How can an antibody grip a surface where hydrophobic side chains, charges and polar backbone groups are spread across strands, loops and a helix? That is the problem at this site on a FeoA-like domain-containing ferrous iron transporter protein from Mucispirillum: hydrophobic groups gain from burial, while buried polar groups need partners.

Target sequence: MKLSDAVANNTYIISSLSCDNHSDTLRISALGFIPGSKIKLLQSSPYKICVIGSGKIAISDNMADMINVEK

Starting antibody Fv: VH: QVQLLESGAVLARPGTSVKISCKASGFNFAGYTLHWVKQRPGQGLEWIGGNFPGYGYTMYDPKFQGRVTITADTSTSTVFMELSSLRSEDTAVYYCARLSKGSFEYWGQGTLVTVSS VL: DIQMTQSPSSLSASVGDRVTITCKASQDIDGFLSWYQQKPEKAPKSLIYYADDLEDGVPSRFSGSGSGTDYTLTISSLQPEDFATYYCLQTWDLPYTFGGGTKVEIK

This is the structural model for those sequences.
């Protein structure tokens, strides 16, 4: 599923990135969204707030649509 | 169809280097991490490291860091593993695998590397 | 590093038996555990991801369970084709680590 459809207070693993262009892949990856990484979704609205490693990162729904996650 | 096709078996001498390859097809190469797994004859599985071709990000088990170099070529959808300063304990089958859903869902057929004195 | 202790290291069982294999992690891995089957001279095959989710095409006699540090693979009715070595893998933290394996032999 897309991270944009994920439910708050759950931990997910990033399965892949589905970006239309290389610059989006680089930008999302530089924030720490790497396939195989675990993320915890703290909040889904009004912005998604994710814990990746030791950091919290706010992302847009458009960016979340490029990130595929599982369970 | 997702496929991972590894390069052929290698016979090498101690102290030399070997570079093996894993050609990927049937998926967006830049969107997944690809990993290398070692298995010595009659032994278990051991994770070596991986590469995310979309960003050029590489991760290693510290036990292999310094002797292993994992690279990728997006133009050929190929990931490589180079192992230097070969020793007898490096005799093993080396698998490439694609990580998805927190597991190695797809595996190459394995590459036998034999290090003989 | 997270140590994965898999037991037993080997077992013998008859066709139709219920087989249980366990993996214990040295720390909480929050269900980031997968199970693999490997037959001689073959690459490993993924059976179960995220502790209890069955991969597509894997027979329903295979099931996974557990949480925290303790995880179990169960084969409810052992079949002749289930003769293999089984491995667990944690993907919670780098480096990723496999269990030592369990060789299942059919009597």

All structures and binding outcomes here are computed predictions, not measurements. Antibody residues are marked HC (heavy chain) or LC (light chain) and numbered sequentially along each chain; unmarked residues belong to the target. Each mutant is made from, and compared with, the parent sequence, meaning the best design so far.

Does LC Y96R make the binder–target association less stable? No, the predicted association becomes more stable, and the change is kept. The starting antibody cannot be placed reliably on the target, whereas the new CDR-L3 arginine hydrogen-bonds to the backbone of G36. Its long side chain, rich in donors, plausibly suits an exposed carbonyl.

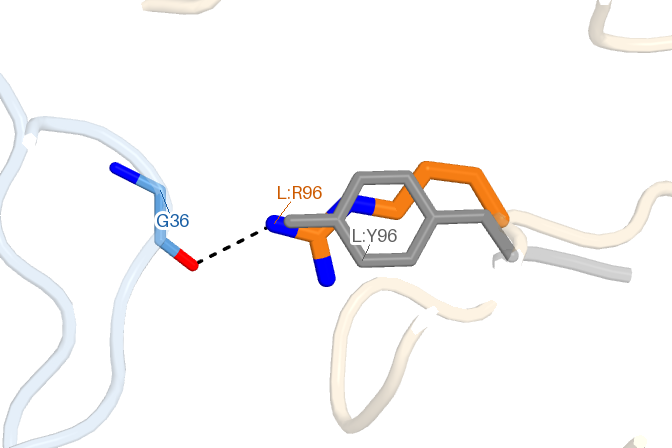
LC Y96R beside target G36, with the old side chain gray, the new one orange and the target blue. Only one of the repeated predictions is pictured each time, with dashes for its possible hydrogen bonds; a bond that most other predictions lack is treated as absent in the text.

Does HC Y55H make the antibody bind better? No, it is predicted to bind far worse, and the parent sequence stays. The CDR-H2 tyrosine rests against helix residues L26, S29 and A30 and loop residue I34; with histidine, no dependable binding mode emerges. A smaller, more polar ring probably covers this largely hydrophobic patch poorly.

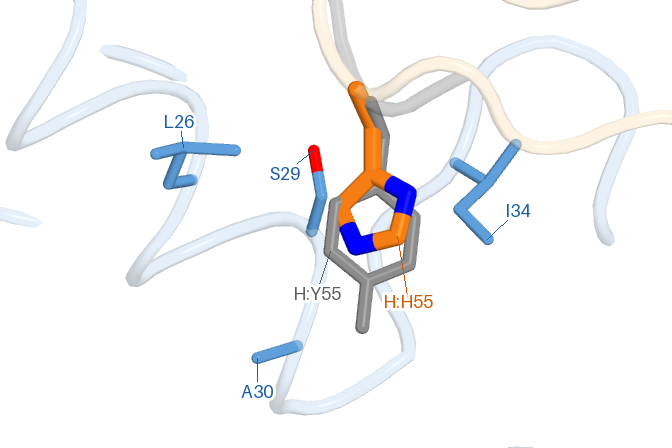
HC Y55H with target L26, S29, A30 and I34.

Is LC D53R deleterious to binding? No, it is computed to be advantageous and is carried forward. The CDR-L2 aspartate has no consistent partner, while arginine lies against K71 and hydrogen-bonds to its backbone. Longer reach and a positive charge near acidic E70 likely help.

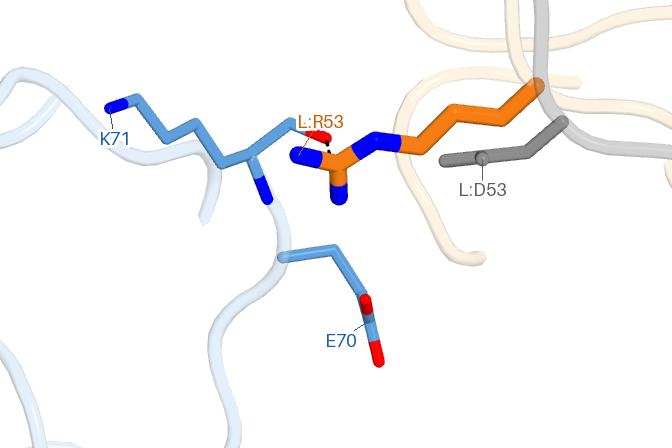
LC D53R with target E70 and K71.

Does HC Y55T/K101I destabilize the complex? Yes, the modelled association is far less stable, so both changes are dropped. In the parent sequence, HC Y55 covers L26, S29 and A30, and HC K101 in CDR-H3 meets E70; the mutant's placement is uncertain. Losing either the ring or the positive charge could be responsible.

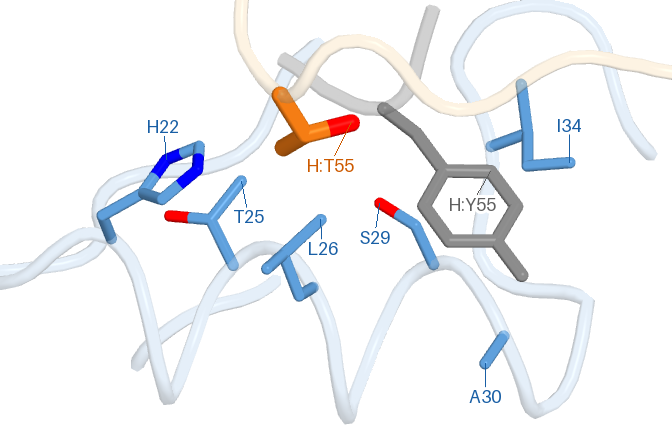
HC Y55T with target residues including L26, S29, A30 and I34.

Does HC G31D/S100T with LC D30N improve binding? No, predicted binding is far worse, and the mutant is discarded. Beforehand, HC G31 in CDR-H1 forms a backbone-to-backbone hydrogen bond with L17, while HC S100 grazes S15 and LC D30 grazes T11. Afterward there is no reliable arrangement. Aspartate may obstruct the close backbone approach that glycine permits, though its effect is not isolated.

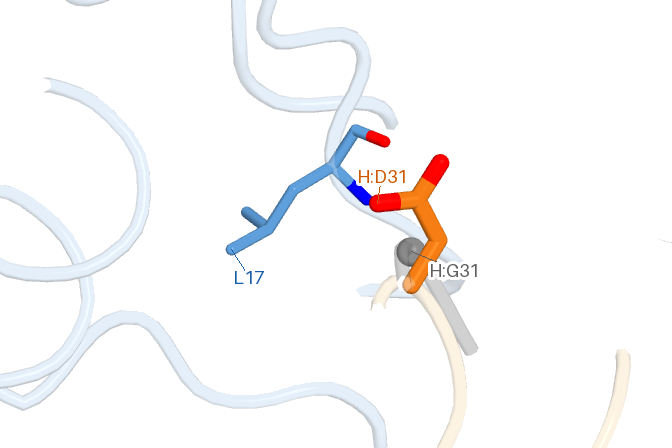
HC G31D beside target L17.

Is HC A30L/K101R with LC T91L harmful? No, it is predicted to help and becomes the parent sequence. In CDR-H1, HC A30 only brushes T25, whereas leucine settles against H22. Nearby, HC F52 gains contact with T25 and the HC G54 backbone hydrogen-bonds to H22. HC 101 still meets E70, and LC 91 still skims I13. A closer fit against the helix may explain the gain, but no single change can claim it.

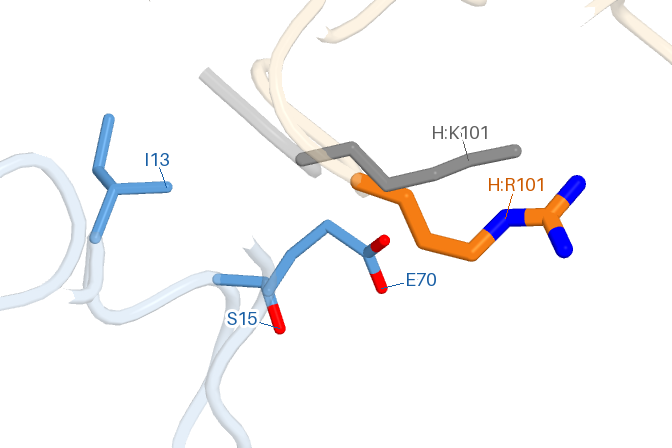
HC K101R with target I13, S15 and E70.

Does LC D30I/F32W make the association less stable? Yes, far less stable in the prediction, so the parent sequence stands. In CDR-L1, LC F32 lies across strand residues T11, Y12 and I13, and LC D30 just reaches T11. The mutant has no trustworthy placement. Tryptophan may be too bulky, or isoleucine ill suited to the interface edge.

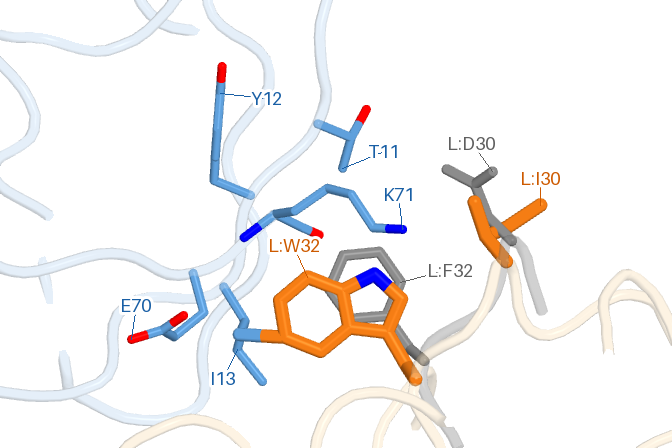
LC D30I/F32W with target T11, Y12, I13, E70 and K71.

Does HC G54K/Y55F with LC L91F strengthen binding? No, computed binding falls steeply, and none of the changes is kept. In the parent sequence, the HC G54 backbone bonds to H22, HC Y55 covers the helix patch and LC L91 skims I13. The mutant cannot be positioned with confidence; added bulk and the missing tyrosine hydroxyl are both possible causes.

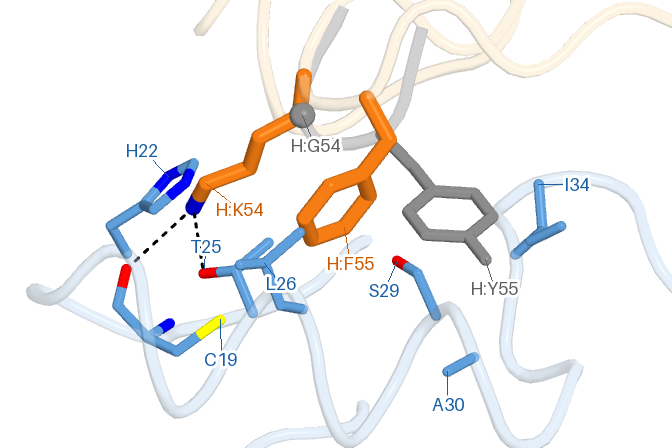
HC G54K/Y55F with target residues including H22, L26, S29 and I34.

Is HC L99F/S100G deleterious? No, it is predicted to be advantageous, and both CDR-H3 changes are adopted. HC L99 only grazes S15 and G36, but phenylalanine presses against I13 and G36. HC 100 gains a light touch on S15, while HC R101 loosens from E70. The ring probably fills the space better, perhaps helped by the flexible glycine beside it.

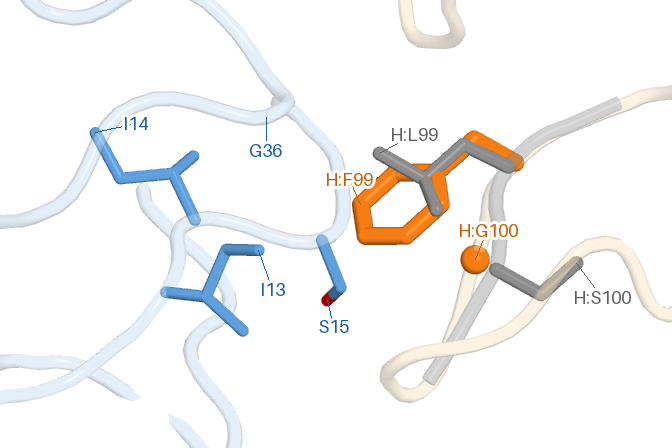
HC L99F/S100G with target I13, I14, S15 and G36.

Does HC G102T weaken the association? No, predicted stability is about the same, so the parent sequence keeps glycine. That CDR-H3 glycine brushes I13 and E70, whereas threonine sits against I13. HC R101 regains its contact with E70 as LC Y49 loses its own, so gains and losses may cancel.

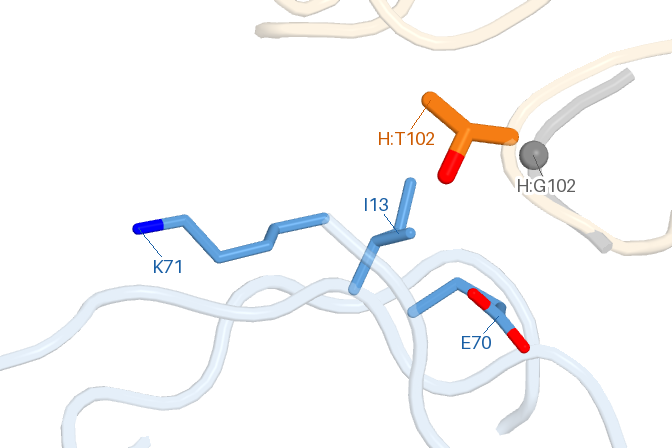
HC G102T with target I13, E70 and K71.

Does HC L30G with LC Y50F/D93Y bind better? No, it is expected to bind far worse and is set aside. HC 30 gives up H22 for a faint touch on T25, and the HC G54 hydrogen bond to H22 disappears. LC 50 spreads from K71 onto I13 and E70 as well, LC F32 gains K38, and LC 93 stays marginal to K38. The loss at the helix seems to outweigh the new contacts, although the changes are not separated.

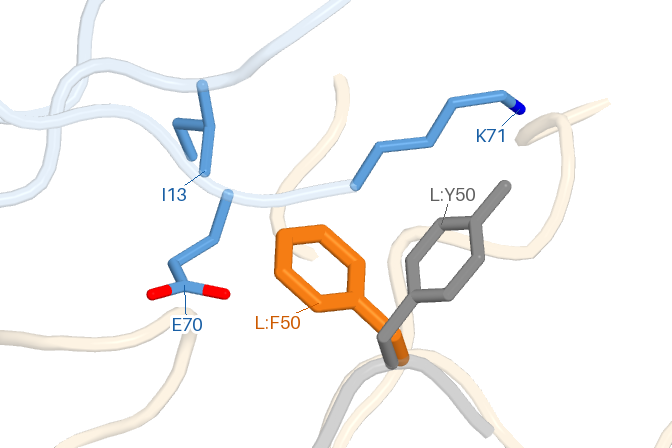
LC Y50F with target I13, E70 and K71.

Is HC R101K/G102T with LC E55Q detrimental? No, it improves modelled binding and becomes the parent sequence. HC R101 only skims S15 and E70, while lysine rests on E70. HC 102 goes from brushing I13 and E70 to lying against K71 and hydrogen-bonding to its backbone. LC 55 has no steady contact either way. Since HC G102T alone is neutral, the accompanying changes appear to matter, perhaps by repositioning the loop or removing negative charge.

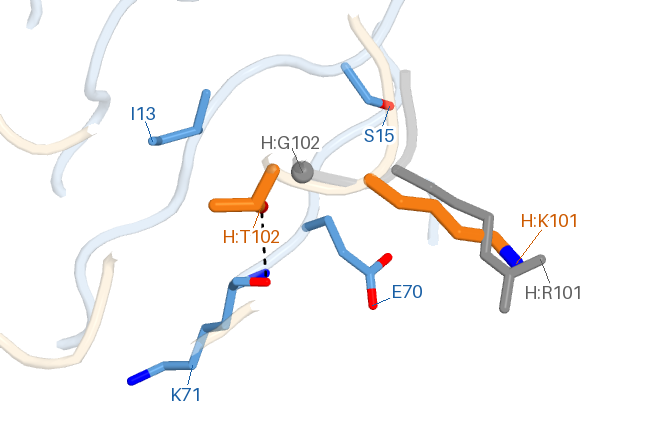
HC R101K/G102T with target I13, S15, E70 and K71.

Does HC T33A make the complex less stable? No, computed stability is about the same, and threonine stays. The smaller CDR-H1 side chain nearly loses contact with P35, but HC F99 now meets that proline, which may compensate.

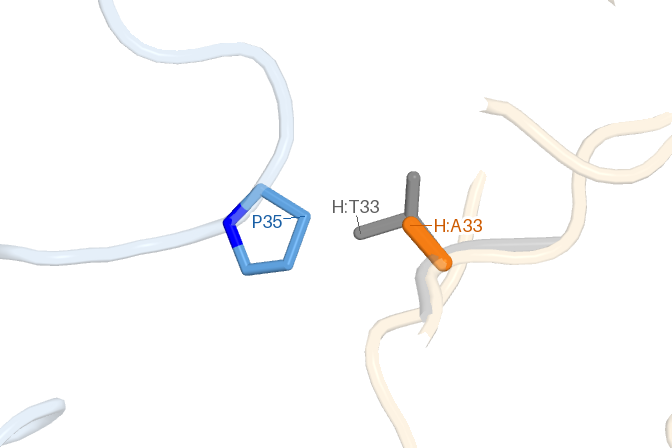
HC T33A beside target P35.

Does LC F32Y/Y50K improve binding? No, predicted binding is worse, and the parent sequence remains. LC 32 keeps I13 but trades T11, Y12 and K71 for K38, and LC K50 scarcely reaches K71, where tyrosine sits closely. HC T102 shifts from K71 to I13, losing its hydrogen bond, and LC Y49 leaves E70. Repulsion between the lysines or the added hydroxyl could cause this rearrangement.

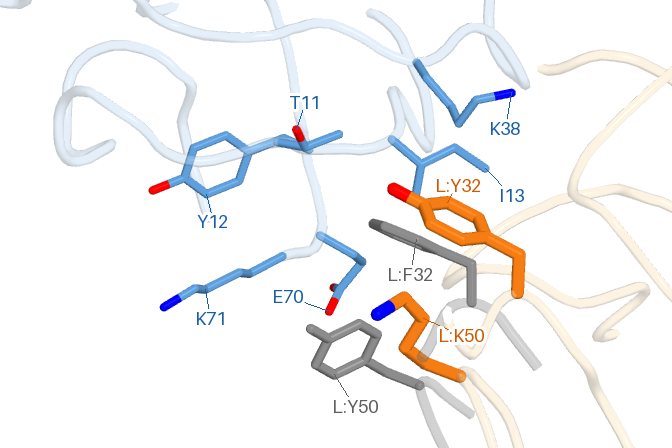
LC F32Y/Y50K with target T11, Y12, I13, K38, E70 and K71.

Is HC F52V/K101R/T102K deleterious? Yes, severely so in the prediction, and it is dropped. In the parent sequence, HC F52 in CDR-H2 nestles among L17, T25, I34 and P35, while HC K101 and HC T102 hold E70 and K71. No convincing complex emerges for the mutant. Valine may leave a hydrophobic gap, and lysine may not reproduce threonine's short hydrogen-bonding reach.

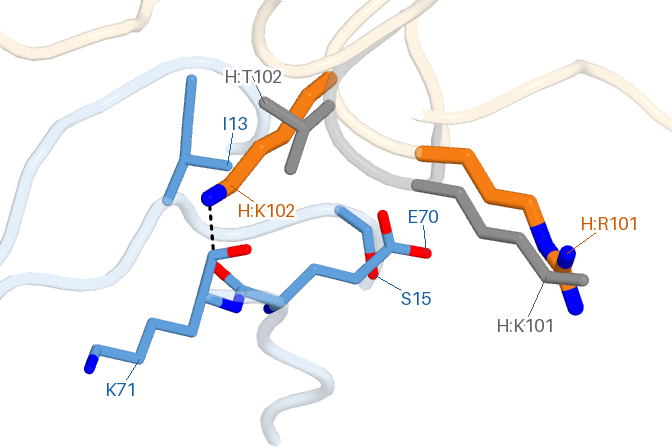
HC K101R/T102K with target I13, S15, E70 and K71.

Does LC Y50Q make the association less stable? Yes, modelled stability falls, so the CDR-L2 tyrosine is retained. Glutamine keeps the contact with K71, adds E70 and hydrogen-bonds to the K71 backbone. However, HC T102 loses its own bond and contact there, moving to I13, and LC F32 also leaves K71. The new hydrogen bond apparently displaces a better arrangement.

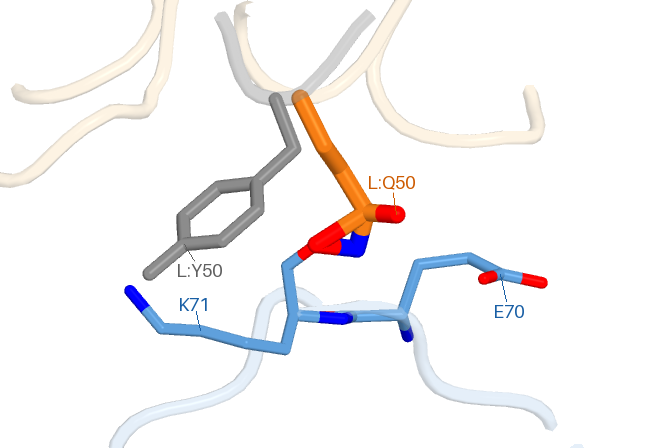
LC Y50Q with target E70 and K71.

Does HC T102I make the antibody bind better? No, it is predicted to bind worse and is not kept. Isoleucine contacts I13, E70 and K71 but lacks threonine's hydroxyl and its bond to the K71 backbone. LC R53 bonds there instead, giving up a salt bridge with E70. LC F32 loses K71 and LC Y49 loses E70, though HC F99 gains S15. Extra hydrophobic contact seems a poor exchange for this polar network.

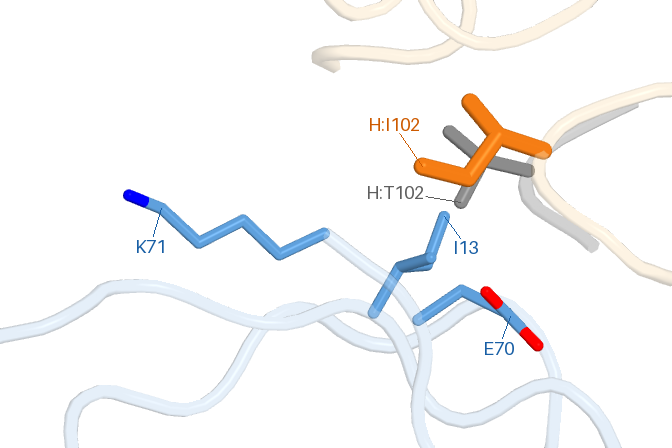
HC T102I with target I13, E70 and K71.

The best design overall carries HC A30L/L99F/S100G/G102T and LC D53R/T91L/Y96R, with HC 101 back to lysine. Its interface is confidently modelled, and its predicted binding is far better than that of the starting antibody.

Final sequence: VH: QVQLLESGAVLARPGTSVKISCKASGFNFLGYTLHWVKQRPGQGLEWIGGNFPGYGYTMYDPKFQGRVTITADTSTSTVFMELSSLRSEDTAVYYCARFGKTSFEYWGQGTLVTVSS VL: DIQMTQSPSSLSASVGDRVTITCKASQDIDGFLSWYQQKPEKAPKSLIYYADRLQDGVPSRFSGSGSGTDYTLTISSLQPEDFATYYCLQLWDLPRTFGGGTKVEIK

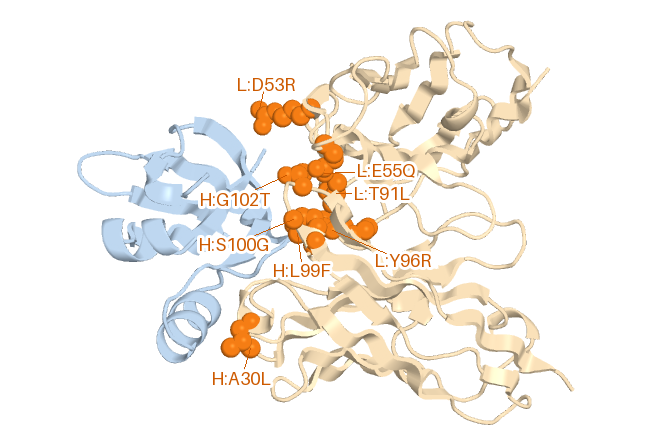
The whole final complex, with the target pale blue, the binder pale orange and side chains that differ from the start as orange spheres.

What, then, does this target want? Around the helix and adjoining loop, the predictions favor hydrophobic and aromatic cover: HC L30 on H22, HC F52 among L17, T25, I34 and P35, and HC Y55 over L26, S29, A30 and I34. The glycines HC G31 and HC G54 supply backbone hydrogen bonds to L17 and H22. Along the strands, the favored design places rings, with HC F99 and LC F32 on I13 and LC W92 on K38.

The predictions also favor donors for the target backbone, LC R96 for G36 and HC T102 for K71, and positive charge around E70 from LC R53 and HC K101, flanked by the tyrosines LC Y49 and LC Y50. They argue against shrinking HC Y55 and against adding contacts that disrupt the network at E70 and K71. More tentatively, since these changes come only in combinations, they disfavor enlarging HC G31, HC G54 or LC F32 and trimming HC L30 or HC F52.